# Minibinder design against Chromatiales flagellar FliJ

Target, the flagellar FliJ protein from Chromatiales: MTRRSVRLQPAANVAETRERVAARVFGDALGTVRTQEAKLVELETYRDQYSSDFHSASSIGMGAAQLQHYRSFLGRLNEAIKEQLRIIDEVRRQSEGQRQVWLKKRSKMKAIERVLEKCHEDERAALDRHDQRIIDDRGGRSKRKKSTRG

Starting binder: MSEILAQIRANGAKLIEEFAGSGISDASVFVQAFKVGSKIILKKYKKDNDDDDDDDEEEAIKALIKLFRLILHLYDLMIKKKN

Modelled complex:
């Protein structure tokens, strides 16, 4: 009969691969979140700079057409910022979804690892009992009880 | 203002006009936004650096390129908003 640890090794290898792939996908999703958050900071910084230039120009005096053009663009910029916030919310939700996928794969990998560790412990203990029996048979009675397992 | 910075600003404005002309949006709005933003950058470069330092001019070039990318991103967001 084939050792249980040998029979389980292919499943352990697959679980490790699936966990590694899921970890990479989650890491890429996190990178996307950070990229979109940086784009929001850039838009907000530009809006603040544009507003500051408008304030300086308006203190000297501006025509009605210039004021209307400025207000029109600021409105568009604020709508773009709102859209960027929606994108960030969506990529954050997607990232959390990938985190949950990764955690599932990690949990399965860890469960198989624990079973494999137990298999190795049991197999080693059986080997040690076998070796001790051989030593006792060759060298006569040990200081421990004869033929005791364990 | 250095000739290189003036050329990057003019070429950026021209590229935005050509890009927006392929879409439905008001090209002049994006060109004006780039002109305002680039003016702010160039004033900061002049104010922060009284020396002709290649590193400071390089920083101004990087800032202008960053602004160009920001204006293209703004255009993309406004097109997606039309849905």
């Amino acid at each position: 009969m084939t050792r249980r640890s040998v029979r389980l090794q292919p499943a352990a290898n697959v679980a490790e691969t699936r966990e590694r792939v899921a970890a990479r996908v989650f890491g890429d999703a996190l990178g996307t979140v950070r990229t979109q958050e940086a784009k929001l900071v850039e838009l907000e910084t530009y809006r603040d700079q544009y507003s500051s230039d408008f304030h300086s120009a308006s203190s000297i005096g501006m025509g009605a057409a210039q004021l209307q053009h400025y207000r029109s663009f600021l409105g568009r910029l604020n709508e773009a910022i709102k859209e960027q916030l929606r994108i960030i919310d969506e990529v954050r939700r997607q990232s959390e979804g990938q985190r949950q996928v990764w955690l599932k794969k990690r949990s399965k990998m860890k469960a198989i690892e624990r079973v494999l560790e137990k298999c190795h412990e049991d197999e080693r203990a059986a080997l040690d009992r076998h070796d001790q029996r051989i030593i006792d048979d060759r060298g006569g009675r040990s200081k421990r009880k004869k033929s005791t397992r364990g | 203002m250095s000739e290189i910075l003036a050329q990057i600003r003019a070429n950026g404005a021209k590229l935005i006009e050509e890009f927006a002309g392929s879409g439905i949006s008001d090209a002049s709005v994006f060109v004006q936004a780039f002109k305002v933003g680039s003016k702010i950058i160039l004033k900061k470069y002049k104010k922060d650096n009284d020396d002709d330092d290649d590193d400071d001019e390089e920083e101004a070039i990087k800032a202008l390129i960053k602004l160009f990318r920001l204006i293209l991103h703004l255009y993309d967001l406004m097109i997606k908003k039309k849905n």

Every structure and binding outcome described here was computed, not measured.

## 1. G37S and L70V

The G37S/L70V mutant was predicted to bind more strongly than the starting design and became the running best. On binder helix 2, G37 had only grazed target Y46, whereas serine packed against it and formed a hydrogen bond. On helix 3, L70 had contacted target E42, L43 and Y46, and the shorter valine kept only Y46.

Elsewhere, binder R69 gained a salt bridge to target E42, while binder A33, V36 and M78 lost contacts with target Y46, Y50 and R76, respectively. Neither swap could be credited alone.

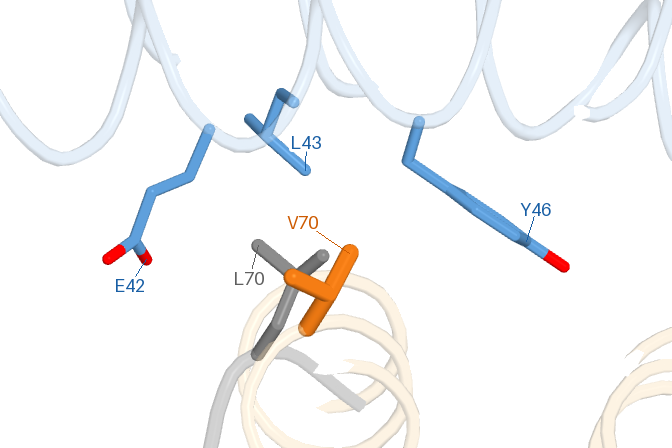
L70V beside target E42, L43 and Y46, with the old side chain gray, the new one orange and target residues blue. Throughout, dashed lines are the polar contacts of just the one model drawn; the text follows the consensus of the predictions, so the two can differ.

## 2. R69L and L77M

Judged against the running best, the R69L/L77M mutant's modelled hold was far looser. On binder helix 3, R69 had paired with target E42, and L77 had rested against target A80 and E83. The mutant could not be placed reliably, but leucine's lack of charge may have mattered.

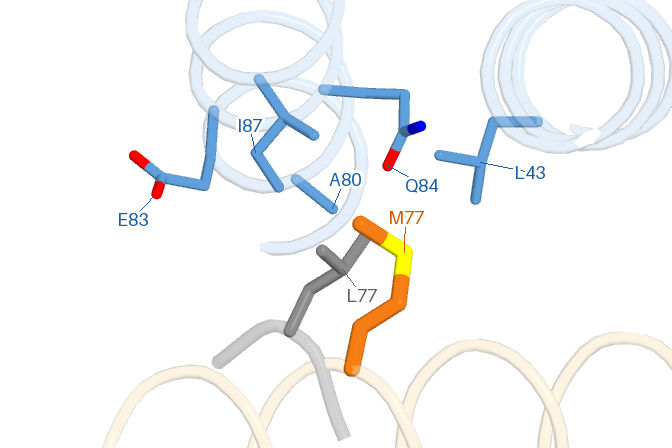
L77M near target L43, A80, E83, Q84 and I87.

## 3. R69T

For the binder carrying R69T, predicted association was strongly disfavored relative to the running best. No dependable complex emerged. Threonine is short and neutral, so this single swap suggested that the salt bridge to target E42 was important.

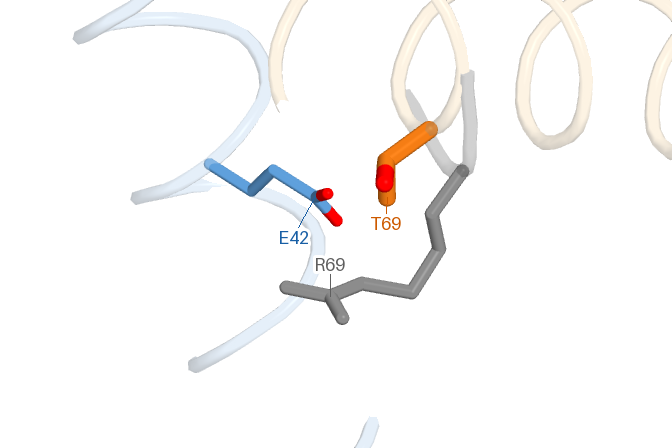
R69T beside target E42.

## 4. S37G and K81E

The S37G/K81E mutant was expected to bind far more weakly than the running best. Its placement was uncertain. Glycine removed the hydroxyl that had bonded to target Y46. In the binder's terminal loop, K81 had formed a salt bridge with target E83, which glutamate would tend to repel. Either change could have contributed.

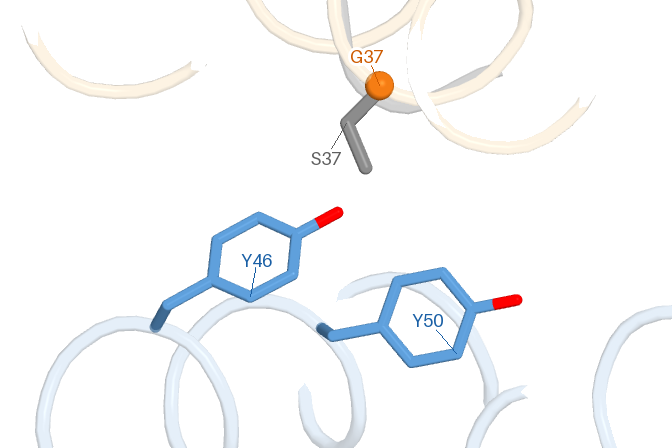
S37G near target Y46 and Y50.

## 5. S37G and K82N

Against the running best, the S37G/K82N mutant's computed hold was looser. Binder loop residue K82 had sat near the like-charged target R76, so neutral asparagine might have eased repulsion. Any such relief apparently did not offset losing serine's contact with target Y46, although the binding arrangement was unresolved.

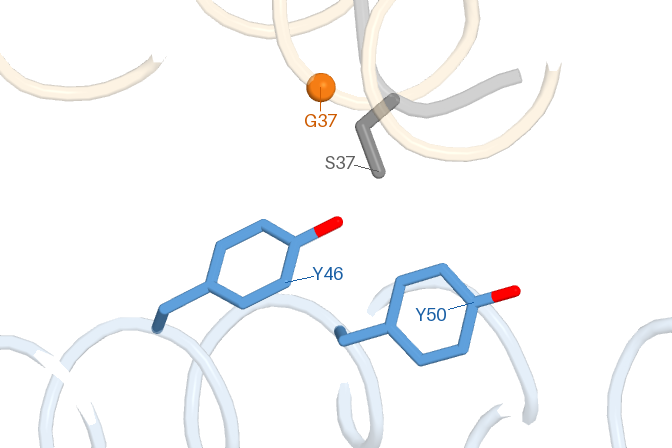
S37G shown with target Y46 and Y50.

## 6. S37A

With S37A, predicted association was much less favorable than for the running best. The mutant had no trustworthy placement. Alanine suits a helix and differs from serine only in lacking the hydroxyl, which pointed to the hydrogen bond with target Y46 as serine's main contribution.

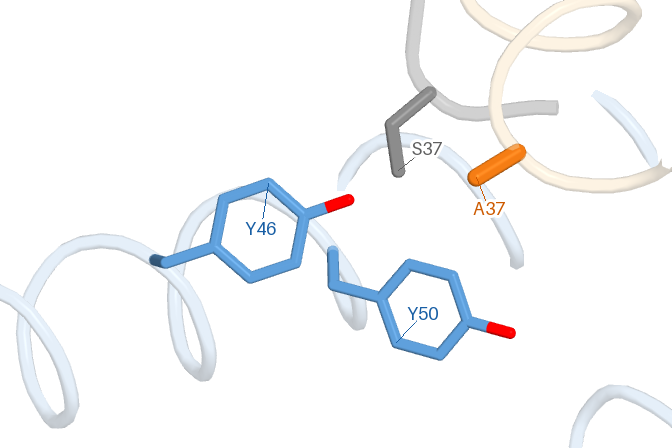
S37A near target Y46 and Y50.

## 7. V70P

The V70P mutant was predicted to bind more weakly than the running best. Binder V70 had packed against target Y46, and proline's contacts could not be established. Proline lacks a backbone amide hydrogen and may have distorted helix 3.

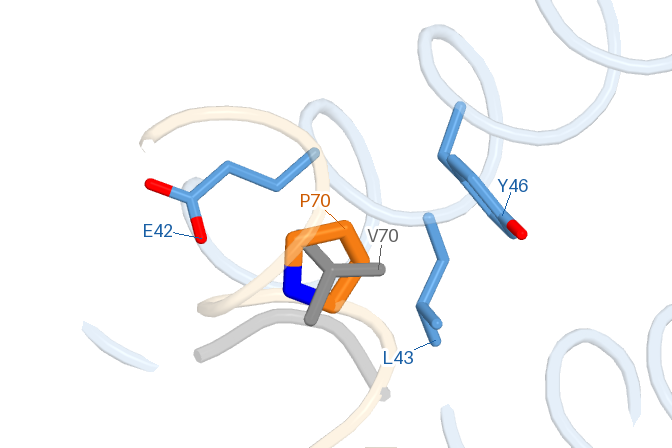
V70P beside target E42, L43 and Y46.

## 8. S37A and I40L

The S37A/I40L mutant's modelled grip was much looser than that of the running best. Binder S37 had bonded to target Y46, and I40, also on helix 2, had leaned on target D53. No reliable arrangement was found. Since S37A alone had already caused a large drop, this revealed little about leucine.

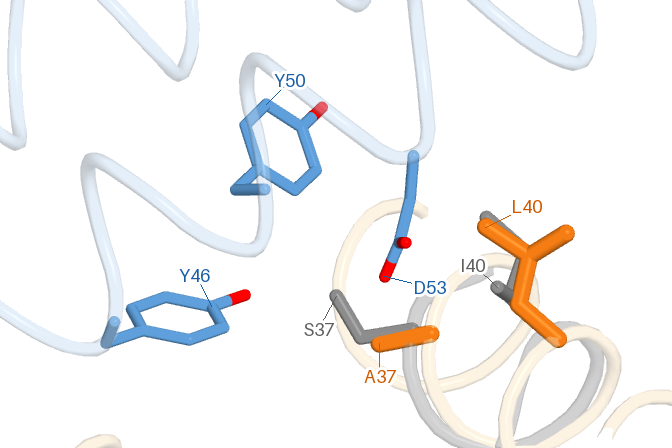
S37A and I40L, overlaid on the earlier design's pose, with target Y46, Y50 and D53.

## 9. F30S and L77F

For the binder carrying F30S and L77F, computed association was heavily disfavored relative to the running best. Binder F30, on helix 2, had packed against target F73, and binder L77 against target A80 and E83. Serine gave up an aromatic surface, and phenylalanine may have crowded its site, but the uncertain complex could confirm neither explanation.

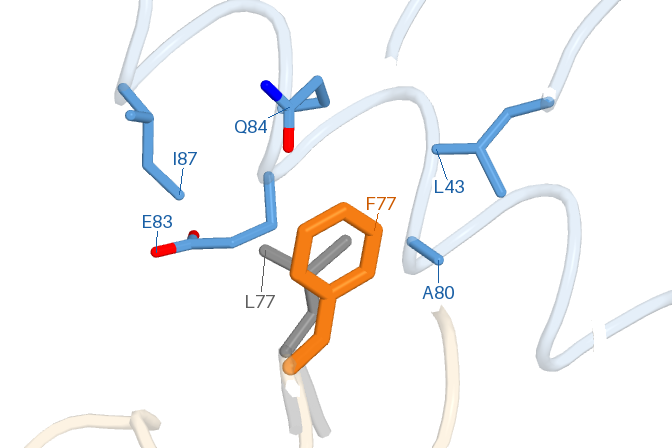
L77F near target L43, A80, E83, Q84 and I87.

## 10. Q32R and I71R

The Q32R/I71R mutant was expected to bind far more weakly than the running best. Binder Q32, on helix 2, had touched target H69, and binder I71, on helix 3, had packed against target Y46. Neither arginine could be positioned with confidence. A long, charged side chain may have been hard to bury at position 71, though that swap was not tested alone.

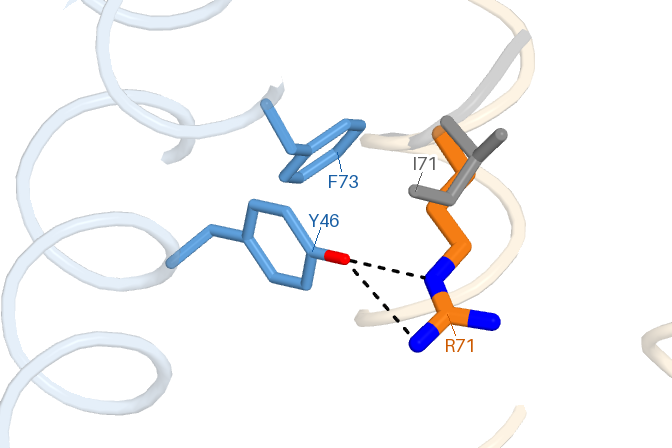
I71R beside target Y46 and F73.

## 11. V31I

Judged against the running best, the V31I mutant's predicted hold was firmer, and the swap was carried forward. Neither valine nor isoleucine at this helix 2 position made lasting contact with the target, so the contacts did not explain the gain. Better packing within the binder was one possibility.

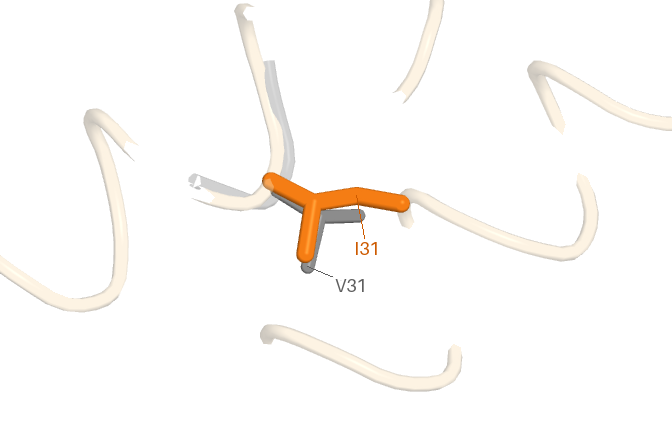
V31I, with no target residue close enough to be drawn.

## 12. H73D and K81N

With H73D and K81N, modelled association was far less favorable than for the running best. Binder H73, on helix 3, had packed against target K39 and L43 and hydrogen-bonded to target Q84, whereas binder K81 by then only brushed target E83. Losing the histidine ring seemed the likelier cause, but the swaps were not separated and the mutant's placement was unreliable.

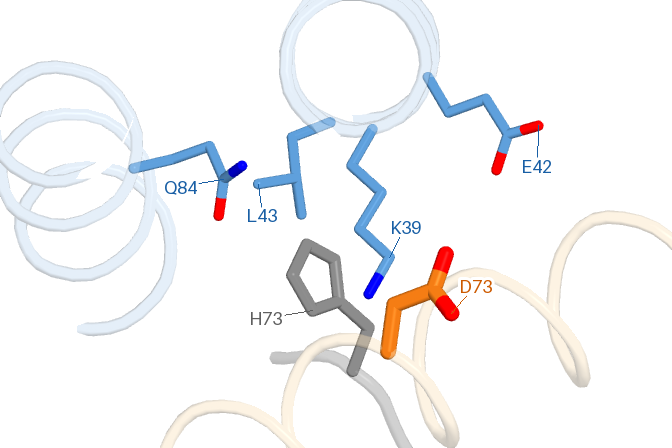
H73D among target K39, E42, L43 and Q84.

## 13. V36L and I40M

The V36L/I40M mutant was predicted to bind more strongly than the running best and replaced it. On binder helix 2, V36 had lacked a consistent partner, while the longer leucine reached target Y50. Methionine kept isoleucine's packing against target D53. The added hydrophobic contact with the tyrosine was a plausible source of the gain, though either swap may have helped.

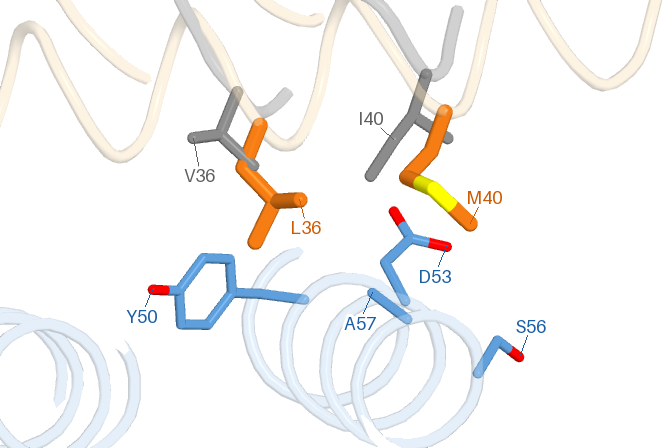
V36L and I40M near target Y50, D53, S56 and A57.

## 14. I41K

Against the running best, the I41K mutant's computed hold was far looser. Binder I41, on helix 2, had no persistent target contact, and the mutant gave no dependable complex, leaving the drop unexplained by contacts. Lysine may have upset the binder's own hydrophobic packing.

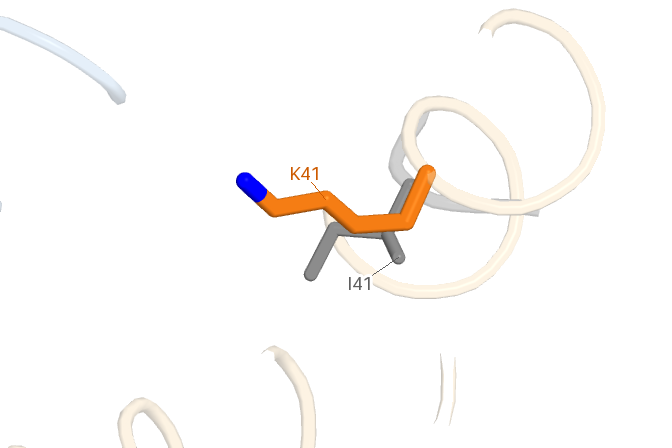
I41K, overlaid on the earlier design's pose, with no target residue near enough to be drawn.

## 15. V29I

For the binder carrying V29I, predicted association was on par with the running best, and the swap was not kept. Both valine and isoleucine packed against target S72 and F73 from helix 2. The extra carbon apparently fitted without adding anything useful.

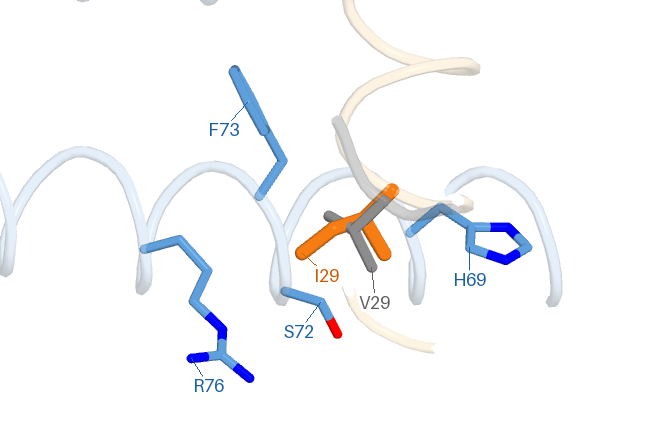
V29I near target H69, S72, F73 and R76.

## 16. L74K

The L74K mutant was expected to bind far more weakly than the running best. Binder L74, on helix 3, had nestled against target F73 and L77. Lysine's position was unresolved, but burying a charge against these nonpolar residues would probably have been costly.

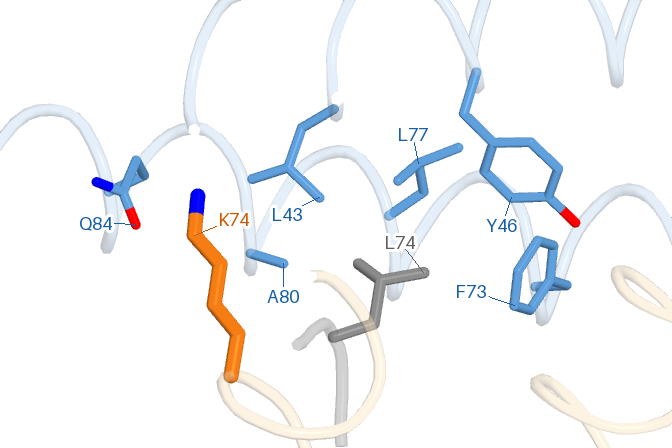
L74K, overlaid on the earlier design's pose, with target L43, Y46, F73, L77, A80 and Q84.

## 17. I71H

Judged against the running best, the I71H mutant's modelled hold was firmer, and the swap was kept. Isoleucine had simply packed against target Y46. Histidine retained that contact, hydrogen-bonded to the tyrosine and also reached target F73, while binder R69 gained packing against target E42. A compact ring able to both pack and hydrogen-bond appeared to suit this aromatic site.

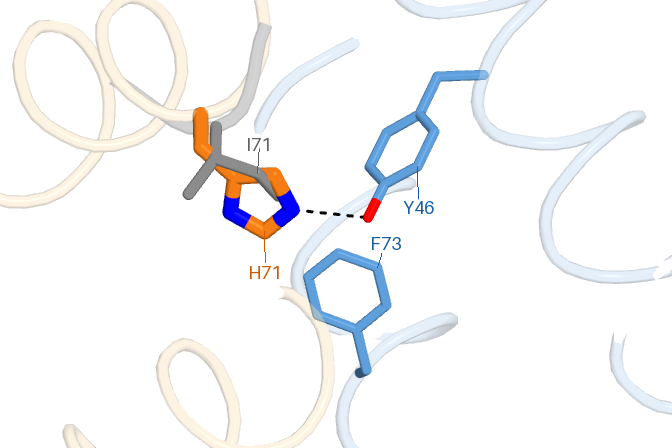
I71H beside target Y46 and F73.

## The final design

The overall best carried V31I, V36L, G37S, I40M, L70V and I71H. It was predicted to bind far better than the starting design, with a confidently modelled interface.

Final binder: MSEILAQIRANGAKLIEEFAGSGISDASVFIQAFKLSSKMILKKYKKDNDDDDDDDEEEAIKALIKLFRVHLHLYDLMIKKKN

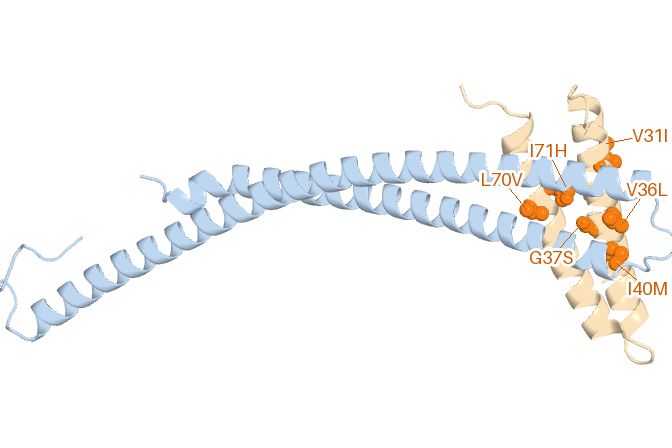
The whole final complex, with the target pale blue, the binder pale orange and side chains that differ from the start as orange spheres.

## What the target wants from a binder

The predictions favored binder helices 2 and 3 covering the target's aromatic and nonpolar patch, with well-placed hydrogen bonds. Target Y46 was central, bonding to binder S37 and H71 and packing against binder L67 and V70. Hydrophobic binder residues surrounded these: V29, F30, A33 and L74 met target F73, L36 met target Y50, and L77 and M78 met target A80. Binder M40 rested on target D53.

Around that patch, the favored design had polar partners: binder R69 for target E42, binder D26 for target R76, binder Q32 for target H69, and binder H73 for target Q84. Of these, only position 69 was tested alone.

The predictions argued against removing the binder's hydroxyl at 37 or its positive charge at 69, and against proline at 70 or lysine at 74. Away from the interface, they favored isoleucine over valine at 31 and over lysine at 41, suggesting that the binder's own packing also mattered.